Scientist: A phenylalanine on one of the target's helices offers its ring to the binder, with a leucine on one side and arginines on the other. The target is a putative phage integrase from Desulfovibrio, possibly just one domain, and the binder has 77 residues.

Target: MALTIKEIEAAKPKTNKKTGKQAPVKLSDENGLMLFVTSQNKIWRARYFYMGKEQNLTLGKYPLMSLKEAREANFALRQQLDRGENPAKAKKAKQEEQLAVFAEERRIARGESHPDSFGAIAEDWLSDVKKGWKRRTCVAEAKRVRKHLIEPLGHLLIKDVKANEHIRPLFQRLEDAGKYTTLKKIAEKTVSIFNFAIALGKTENNPA

Starting binder: MKKLSKKDRENLESDIRAMLEIYYGFGEDEESKDLAEAIMKEIDKKGASSEKEYIKVFLNFMNGDELEKFFEEKDKQ

Backbone model:
């Protein structure tokens, strides 16, 4: 029996009089489309069978997704089923791509490094190596790495760090400032960070 | 998940809530907050350790029996 707008608007969960708690209810439309009604949400779901197994897909929420829109989405799902496709698998692959883009955009908006950035890998390296350092050495060396490597290079994807464009100018600035002890220590750590990255499969070459 | 920092875990939960809102319309109500927590627990249970893995857990939850079971379990107490 097809749902009406009045039925959708009036729909409420069932109240258990013994506990006072509410239980969700399911309102059926046509062709496996249903509205799952909770205390605060009205959720469109599509039910179908694929290779003898019951499947469900969440289409969206009422009223943001209207009854008409839910029926259209369910119809598109039915067309996939008629072609022998599993609608859940096809939708899942597309949604995985969209959500990965979304997560990356949010990471950029937060000002955070990509996990394959030099900065992220250098911080992972610092966490790994400090287990073998004395406490005061850890603080001093971490400050040195953060100031002289992560700050200038951390935003770059590690595979994009180039000897001529990034490493050599960085080392030249330290040399020109007369900071020879710092340069020696930073050069050693740069090699170590890239070897760590190679071991993780994040890059193939050591530009240092 | 491999051991995420507190900040990284908070960011993951924030991303889960944003995904719920933008792609499914779950907003700031208490049910939607509880749903995000349930998905975070499922991520932990599955041992998901990468962005790709937590997205798969999220989608499997939203499109599986887990979603209805989550709301039904609130009624048993």
């Amino acid at each position: 029996m097809a749902l009406t707008i009045k039925e959708i608007e009036a729909a409420k969960p069932k109240t258990n009089k013994k506990t006072g708690k509410q239980a969700p209810v399911k309102l059926s439309d046509e062709n496996g489309l249903m509205l799952f009604v909770t205390s605060q949400n009205k959720i469109w779901r599509a039910r179908y069978f694929y290779m003898g197994k019951e499947q469900n897909l969440t289409l969206g929420k009422y009223p943001l997704m209207s009854l008409k829109e839910a029926r259209e989405a369910n119809f598109a799902l039915r067309q996939q089923l008629d072609r022998g496709e599993n609608p859940a698998k096809a939708k899942k692959a597309k949604q995985e791509e969209q959500l990965a883009v979304f997560a990356e955009e949010r990471r950029i908006a937060r000002g955070e490094s990509h996990p394959d950035s030099f900065g992220a890998i250098a911080e992972d390296w610092l966490s790994d190596v400090k287990k073998g350092w004395k406490r005061r050495t850890c603080v001093a060396e971490a400050k040195r790495v953060r100031k002289h490597l992560i700050e200038p290079l951390g935003h770059l994807l590690i595979k994009d760090v180039k000897a001529n464009e990034h490493i050599r100018p960085l080392f030249q600035r330290l040399e020109d400032a007369g900071k020879y002890t710092t340069l020696k220590k930073i050069a050693e750590k740069t090699v170590s960070i890239f070897n760590f990255a190679i071991a993780l499969g994040k890059t193939e070459n050591n530009p240092a | 998940m491999k051991k995420l920092s507190k900040k990284d875990r908070e960011n993951l939960e924030s991303d889960i809530r944003a995904m719920l809102e933008i792609y499914y319309g779950f907003g700031e109500d208490e049910e939607s907050k509880d749903l995000a927590e349930a998905i975070m627990k499922e991520i932990d249970k599955k041992g998901a350790s990468s962005e790709k893995e937590y997205i798969k857990v999220f989608l499997n939850f939203m499109n599986g029996d887990e979603l209805e079971k989550f709301f039904e379990e609130k009624d048993k107490q």

Colleague: That ring is the target's Phe102, which meets the binder's first helix. All structures and binding effects here are computed, not measured.

Scientist: Would S50T be an affinity-maturing change?

Colleague: No, predicted affinity stays flat. The binder's Ser50, in a loop, has no steady target contact, and threonine only grazes the target's Asp116 and Lys202. We keep the starting binder as the working design.

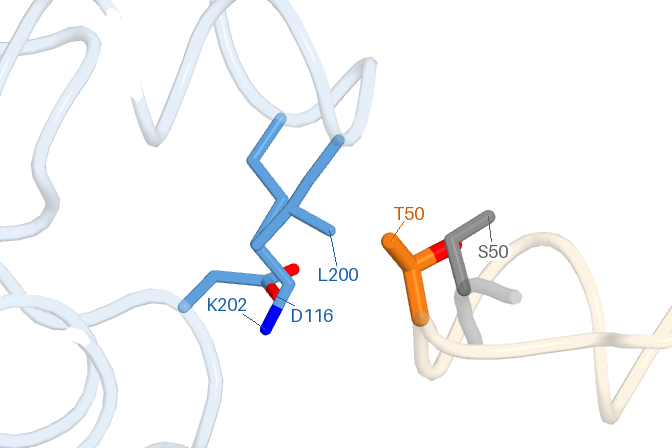
S50T near the target's Asp116, Leu200 and Lys202, with the old side chain gray, the new one orange and target residues blue. Here and below, any dashes link polar atoms that lie close in one sampled model; some don't hold up in repeat predictions, and the text doesn't count them.

Scientist: With K56Y, is binding tightened or loosened?

Colleague: Seemingly neither, in the prediction. Lys56, on the binder's third helix, rests against the target's Glu96, which the tyrosine hardly reaches. Lysine stays.

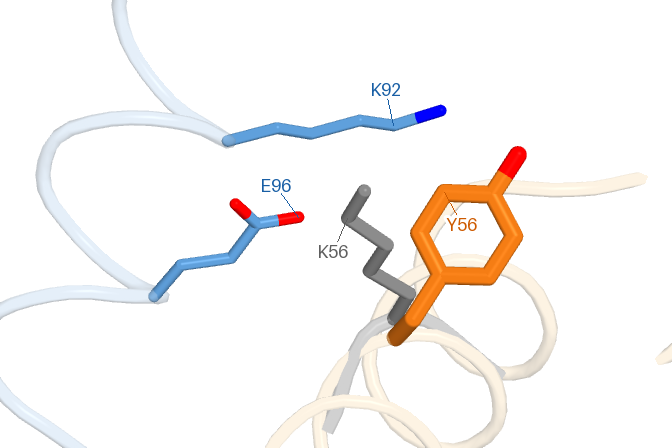
K56Y with the target's Lys92 and Glu96.

Scientist: Does K56D leave binding unchanged?

Colleague: Yes, essentially, as modelled. Aspartate forms a salt bridge with the target's Lys92 but sits near the like-charged Glu96. Attraction and repulsion may cancel, and the mutation is dropped.

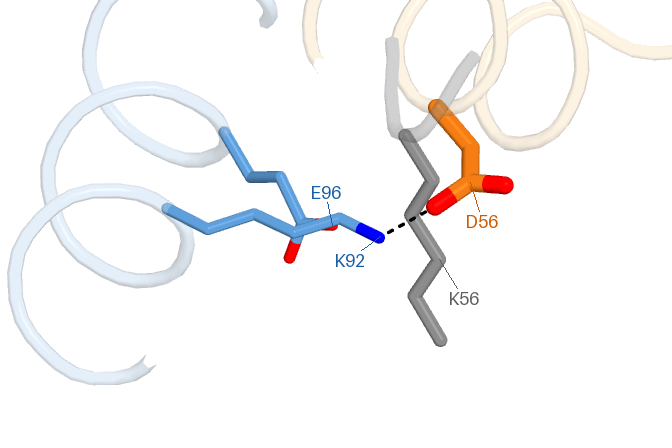
K56D with the target's Lys92 and Glu96.

Scientist: Would K3N+S50T+L59I disrupt binding?

Colleague: No, it enhances predicted binding, and this becomes the working design. Binder positions 3 and 50 make no steady contact before or after. On the third helix, Leu59 lies against the target's Gln95, Glu96 and Leu99; isoleucine keeps those and adds Lys92. Its branched shape may fit that helical surface better, but no variant isolates it, so credit belongs to the set.

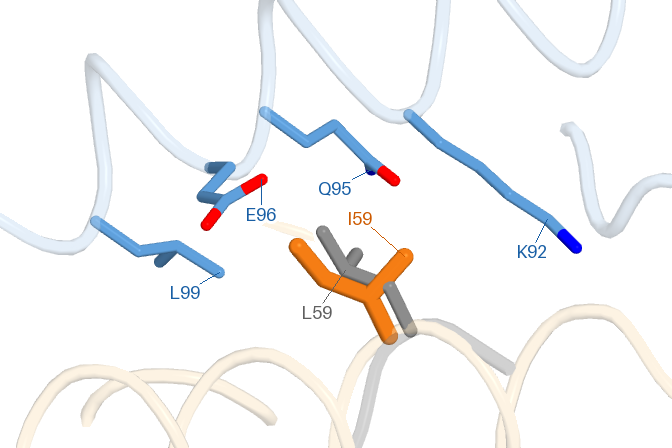
L59I with the target's Lys92, Gln95, Glu96 and Leu99.

Scientist: Suppose we introduce Y23F. What happens to binding?

Colleague: Predicted binding increases, so Y23F joins the working design. Tyr23, on the binder's first helix, now touches just the target's Leu99, whereas phenylalanine nestles against Gln98, Leu99 and Phe102. Shedding the hydroxyl probably lets the ring settle into this largely nonpolar patch. Elsewhere, the binder's Leu67 picks up the target's Arg45.

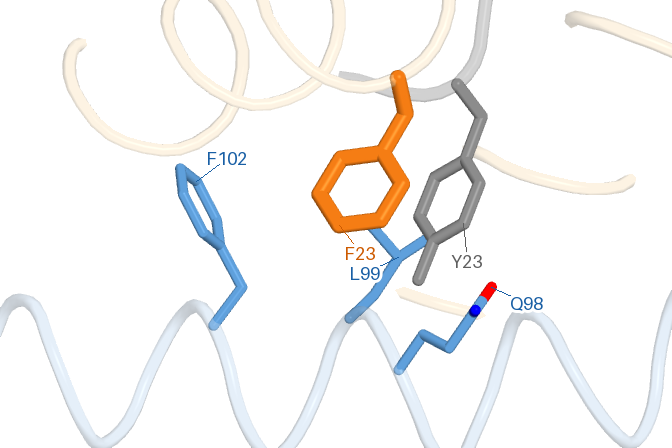
Y23F with the target's Gln98, Leu99 and Phe102.

Scientist: Would A18H+E30D+E51A mature affinity?

Colleague: No, it erodes computed affinity and is set aside. Histidine at binder position 18 touches the target's Phe102 and Arg106, as alanine does, and Asp30 gains a backbone hydrogen bond to the target's Gln40. But replacing Glu51 on the third helix removes a salt bridge to the target's Arg107 and contacts with His114 and Asp116. That is a plausible cause, though the mutations aren't separated.

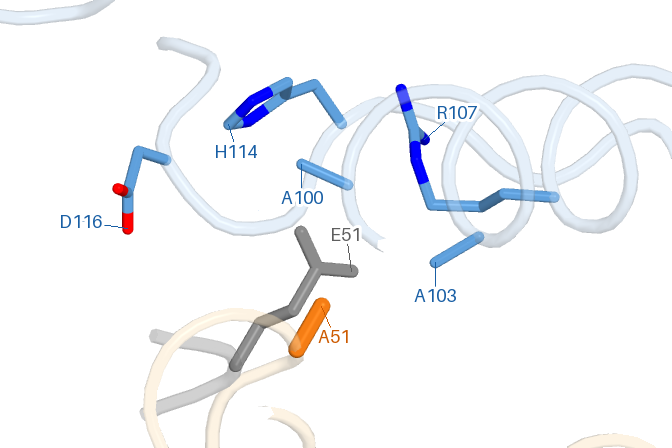
E51A with the target's Ala100, Ala103, Arg107, His114 and Asp116.

Scientist: Does N11Y tighten or loosen binding?

Colleague: Neither, by the look of the prediction. Both side chains lean on the target's Arg110 from the binder's first helix, and the hydrogen bond shifts from the target's Glu112 to His114. It seems an even trade, so asparagine stays.

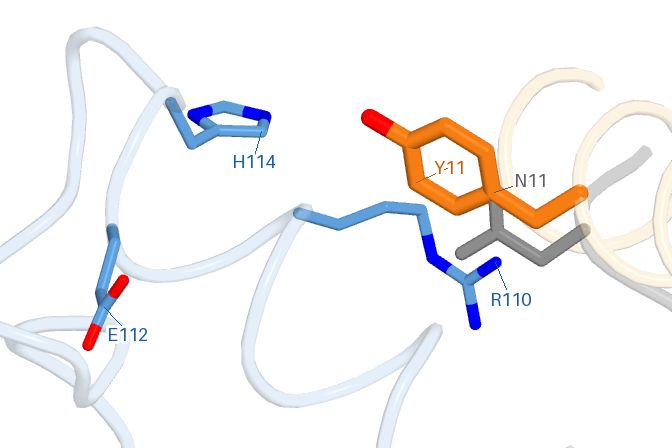
N11Y with the target's Arg110, Glu112 and His114.

Scientist: Is binding unchanged with D8E?

Colleague: Yes, the predicted level holds. The longer acid on the binder's first helix reaches the target's Pro115 and forms a salt bridge with Lys202, while remaining near the like-charged Asp124. The added contacts bring no evident benefit, and we keep aspartate.

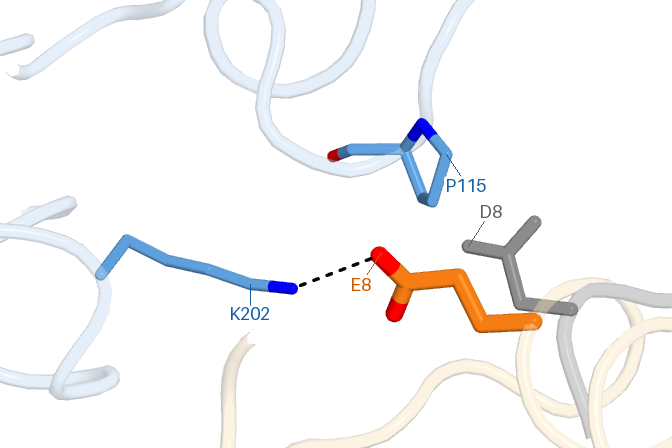
D8E with the target's Pro115 and Lys202.

Scientist: Would D15S disrupt binding?

Colleague: Yes, modelled binding is weakened, so Asp15 stays. From the binder's first helix it forms salt bridges with the target's Arg106 and Arg110. Serine manages only a hydrogen bond to Arg106, and the binder's Asn11 loses touch with Arg110. A short, neutral side chain apparently can't replace a carboxylate between two positive charges.

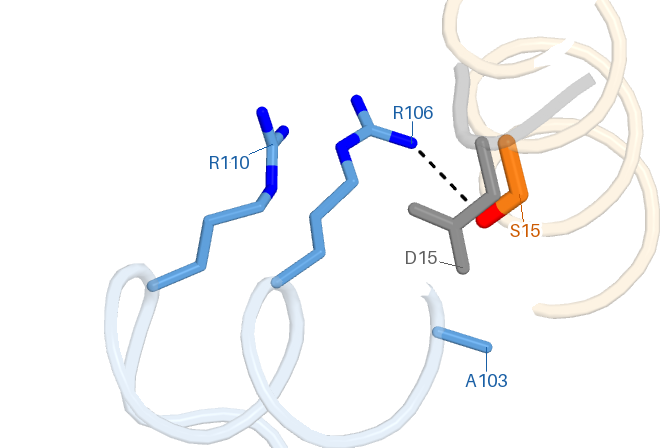
D15S with the target's Ala103, Arg106 and Arg110.

Scientist: What happens to binding with N60D?

Colleague: It stays put in the prediction. On the binder's third helix, a hydrogen bond to the target's Lys92 becomes a salt bridge. Charged groups pay to shed water, which may offset the attraction. Asparagine is retained.

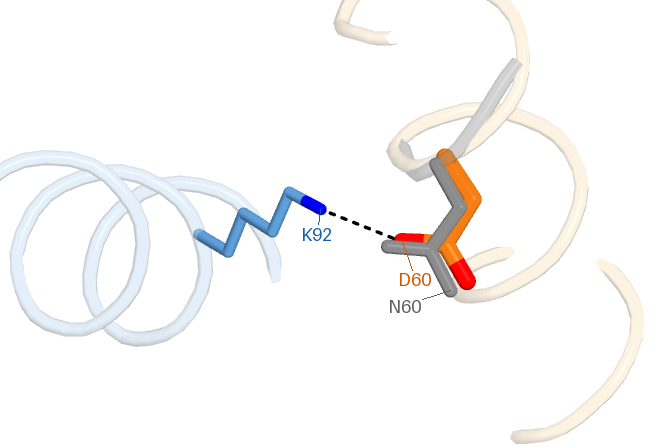
N60D with the target's Lys92.

Scientist: Would E30A+E31L+Q77Y count as affinity maturation?

Colleague: No, predicted affinity falls steeply, and none is kept. Glu31, on the binder's second helix, hydrogen-bonds to the target's Thr38 and Asn41 and the backbone of Ser39 and Gln40. Leucine's side chain can't make such bonds, and the whole network disappears. Binder position 30 loses a glancing contact, position 77 loses its backbone bond to the target's Lys21, and the binder's Phe26, Asp29 and Lys56 each lose a contact. E31L is the likeliest cause, but only by inference.

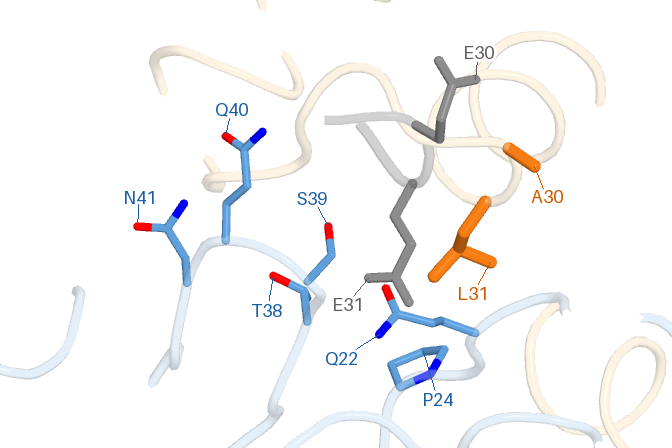
E31L and E30A with the target's Gln22, Pro24, Thr38, Ser39, Gln40 and Asn41.

Scientist: With F26D, is binding tighter or looser?

Colleague: Much looser, as computed. Phe26, in the loop after the binder's first helix, lies against the target's Asn41, Ile43 and Lys61. Aspartate merely brushes Lys61, despite their opposite charges. The binder's Phe23 also slips from the target's Gln98 and Phe102 toward Gln95, suggesting that the ring at 26 helps seat neighbouring residues. It stays.

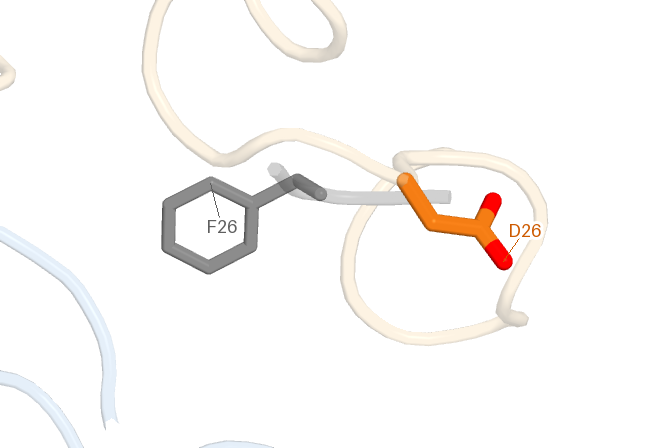
F26D, with the old binder laid onto the new pose and no target residue near enough to draw.

Scientist: Does K56S leave binding as it is?

Colleague: Yes, about the same in the model. Serine trades contact with the target's Glu96 for a hydrogen bond to Lys92. This binder position looks tolerant, and we keep lysine.

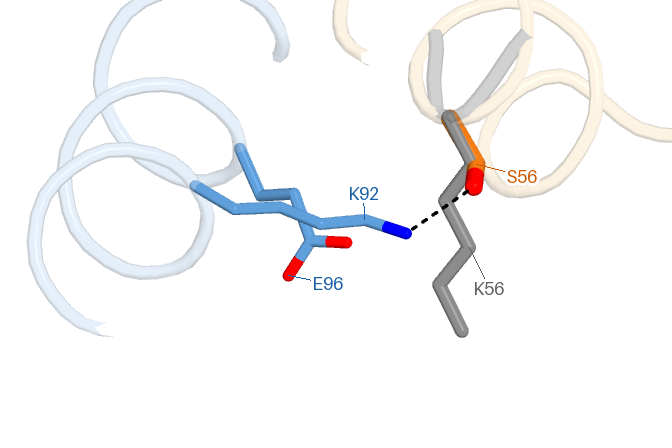
K56S with the target's Lys92 and Glu96.

Scientist: Would F26Y+I59G+E72V disrupt binding?

Colleague: Yes, predicted binding is severely disrupted, so the working design stands. Tyrosine keeps the target's Asn41 and Lys61 but loses Ile43. Glycine gives up nearly all of isoleucine's packing and may destabilize the binder's third helix. Valine, on the fourth, scarcely reaches the target's Pro24, which glutamate rests against. The binder's Met62 and Asn63 also lose hydrogen bonds to the target's Arg45 and Thr58. The damage can't be assigned to one mutation.

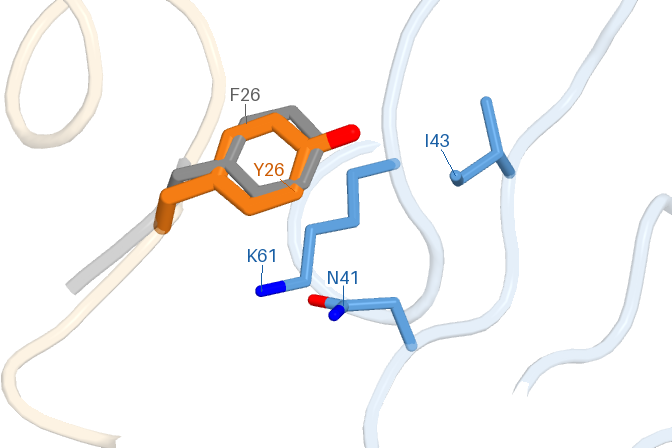
F26Y with the target's Asn41, Ile43 and Lys61.

Scientist: Say we introduce D15S+F26H+N60S. What does binding do?

Colleague: It decreases sharply in the prediction, and the variant is dropped. No reliable bound arrangement emerges, so new contacts can't be read. The original residues engage the target's Arg106 and Arg110, its Ile43 patch and Lys92, respectively. D15S is unfavorable alone, and the others may compound it.

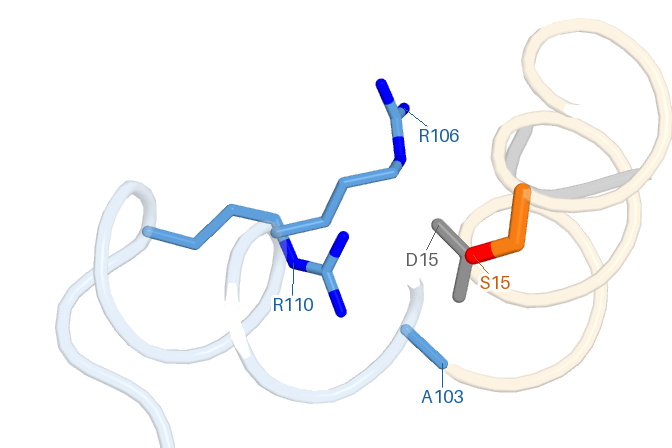
D15S, with the variant laid onto the earlier design's pose, beside the target's Ala103, Arg106 and Arg110.

Scientist: Would K76R mature affinity?

Colleague: No, computed affinity stays level. Near the binder's C terminus, a backbone hydrogen bond moves from the target's Lys21 to Gln22, and the binder's Asp75 gains a bond to the target's Ser39. Position 76 interacts through its backbone either way, which may explain the indifference. Lysine remains.

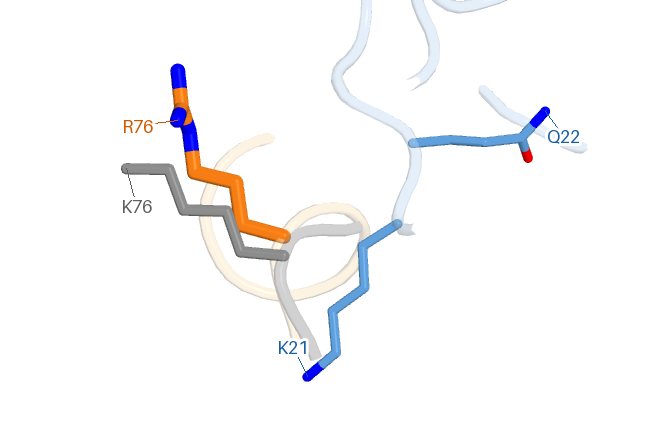
K76R with the target's Lys21 and Gln22.

Scientist: Which design comes out best overall?

Colleague: The one carrying K3N+Y23F+S50T+L59I. It is predicted to bind far better than the start, with a confidently modelled interface.

Its sequence is: MKNLSKKDRENLESDIRAMLEIFYGFGEDEESKDLAEAIMKEIDKKGASTEKEYIKVFINFMNGDELEKFFEEKDKQ

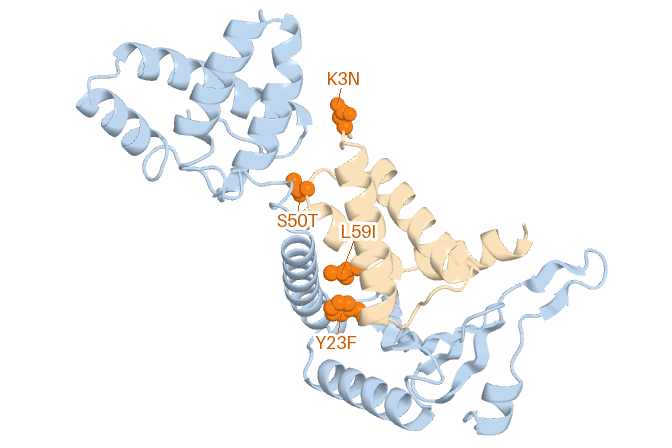
The final complex, with the target pale blue, the binder pale orange and side chains that differ from the start as orange spheres.

Scientist: So what does this target want from a binder?

Colleague: The predictions favor nonpolar packing around the target's Leu99 and Phe102, with phenylalanine at binder position 23 and a branched hydrophobic residue, here isoleucine, at 59. They also favor Phe26 against the target's Ile43 and Asp15 between its Arg106 and Arg110. On evidence from combined mutations only, keep the binder's Glu31 for the target's Thr38 to Asn41 stretch and Glu51 for its Arg107.

Binder positions 8, 11, 50, 56, 60 and 76 tolerate the individual substitutions tried, and added salt bridges at 8, 56 or 60 bring no predicted gain. Avoid swapping the ring at 26 for a small acid or Asp15 for serine, and be wary of stripping the side chain from 59 or making 31 or 51 nonpolar.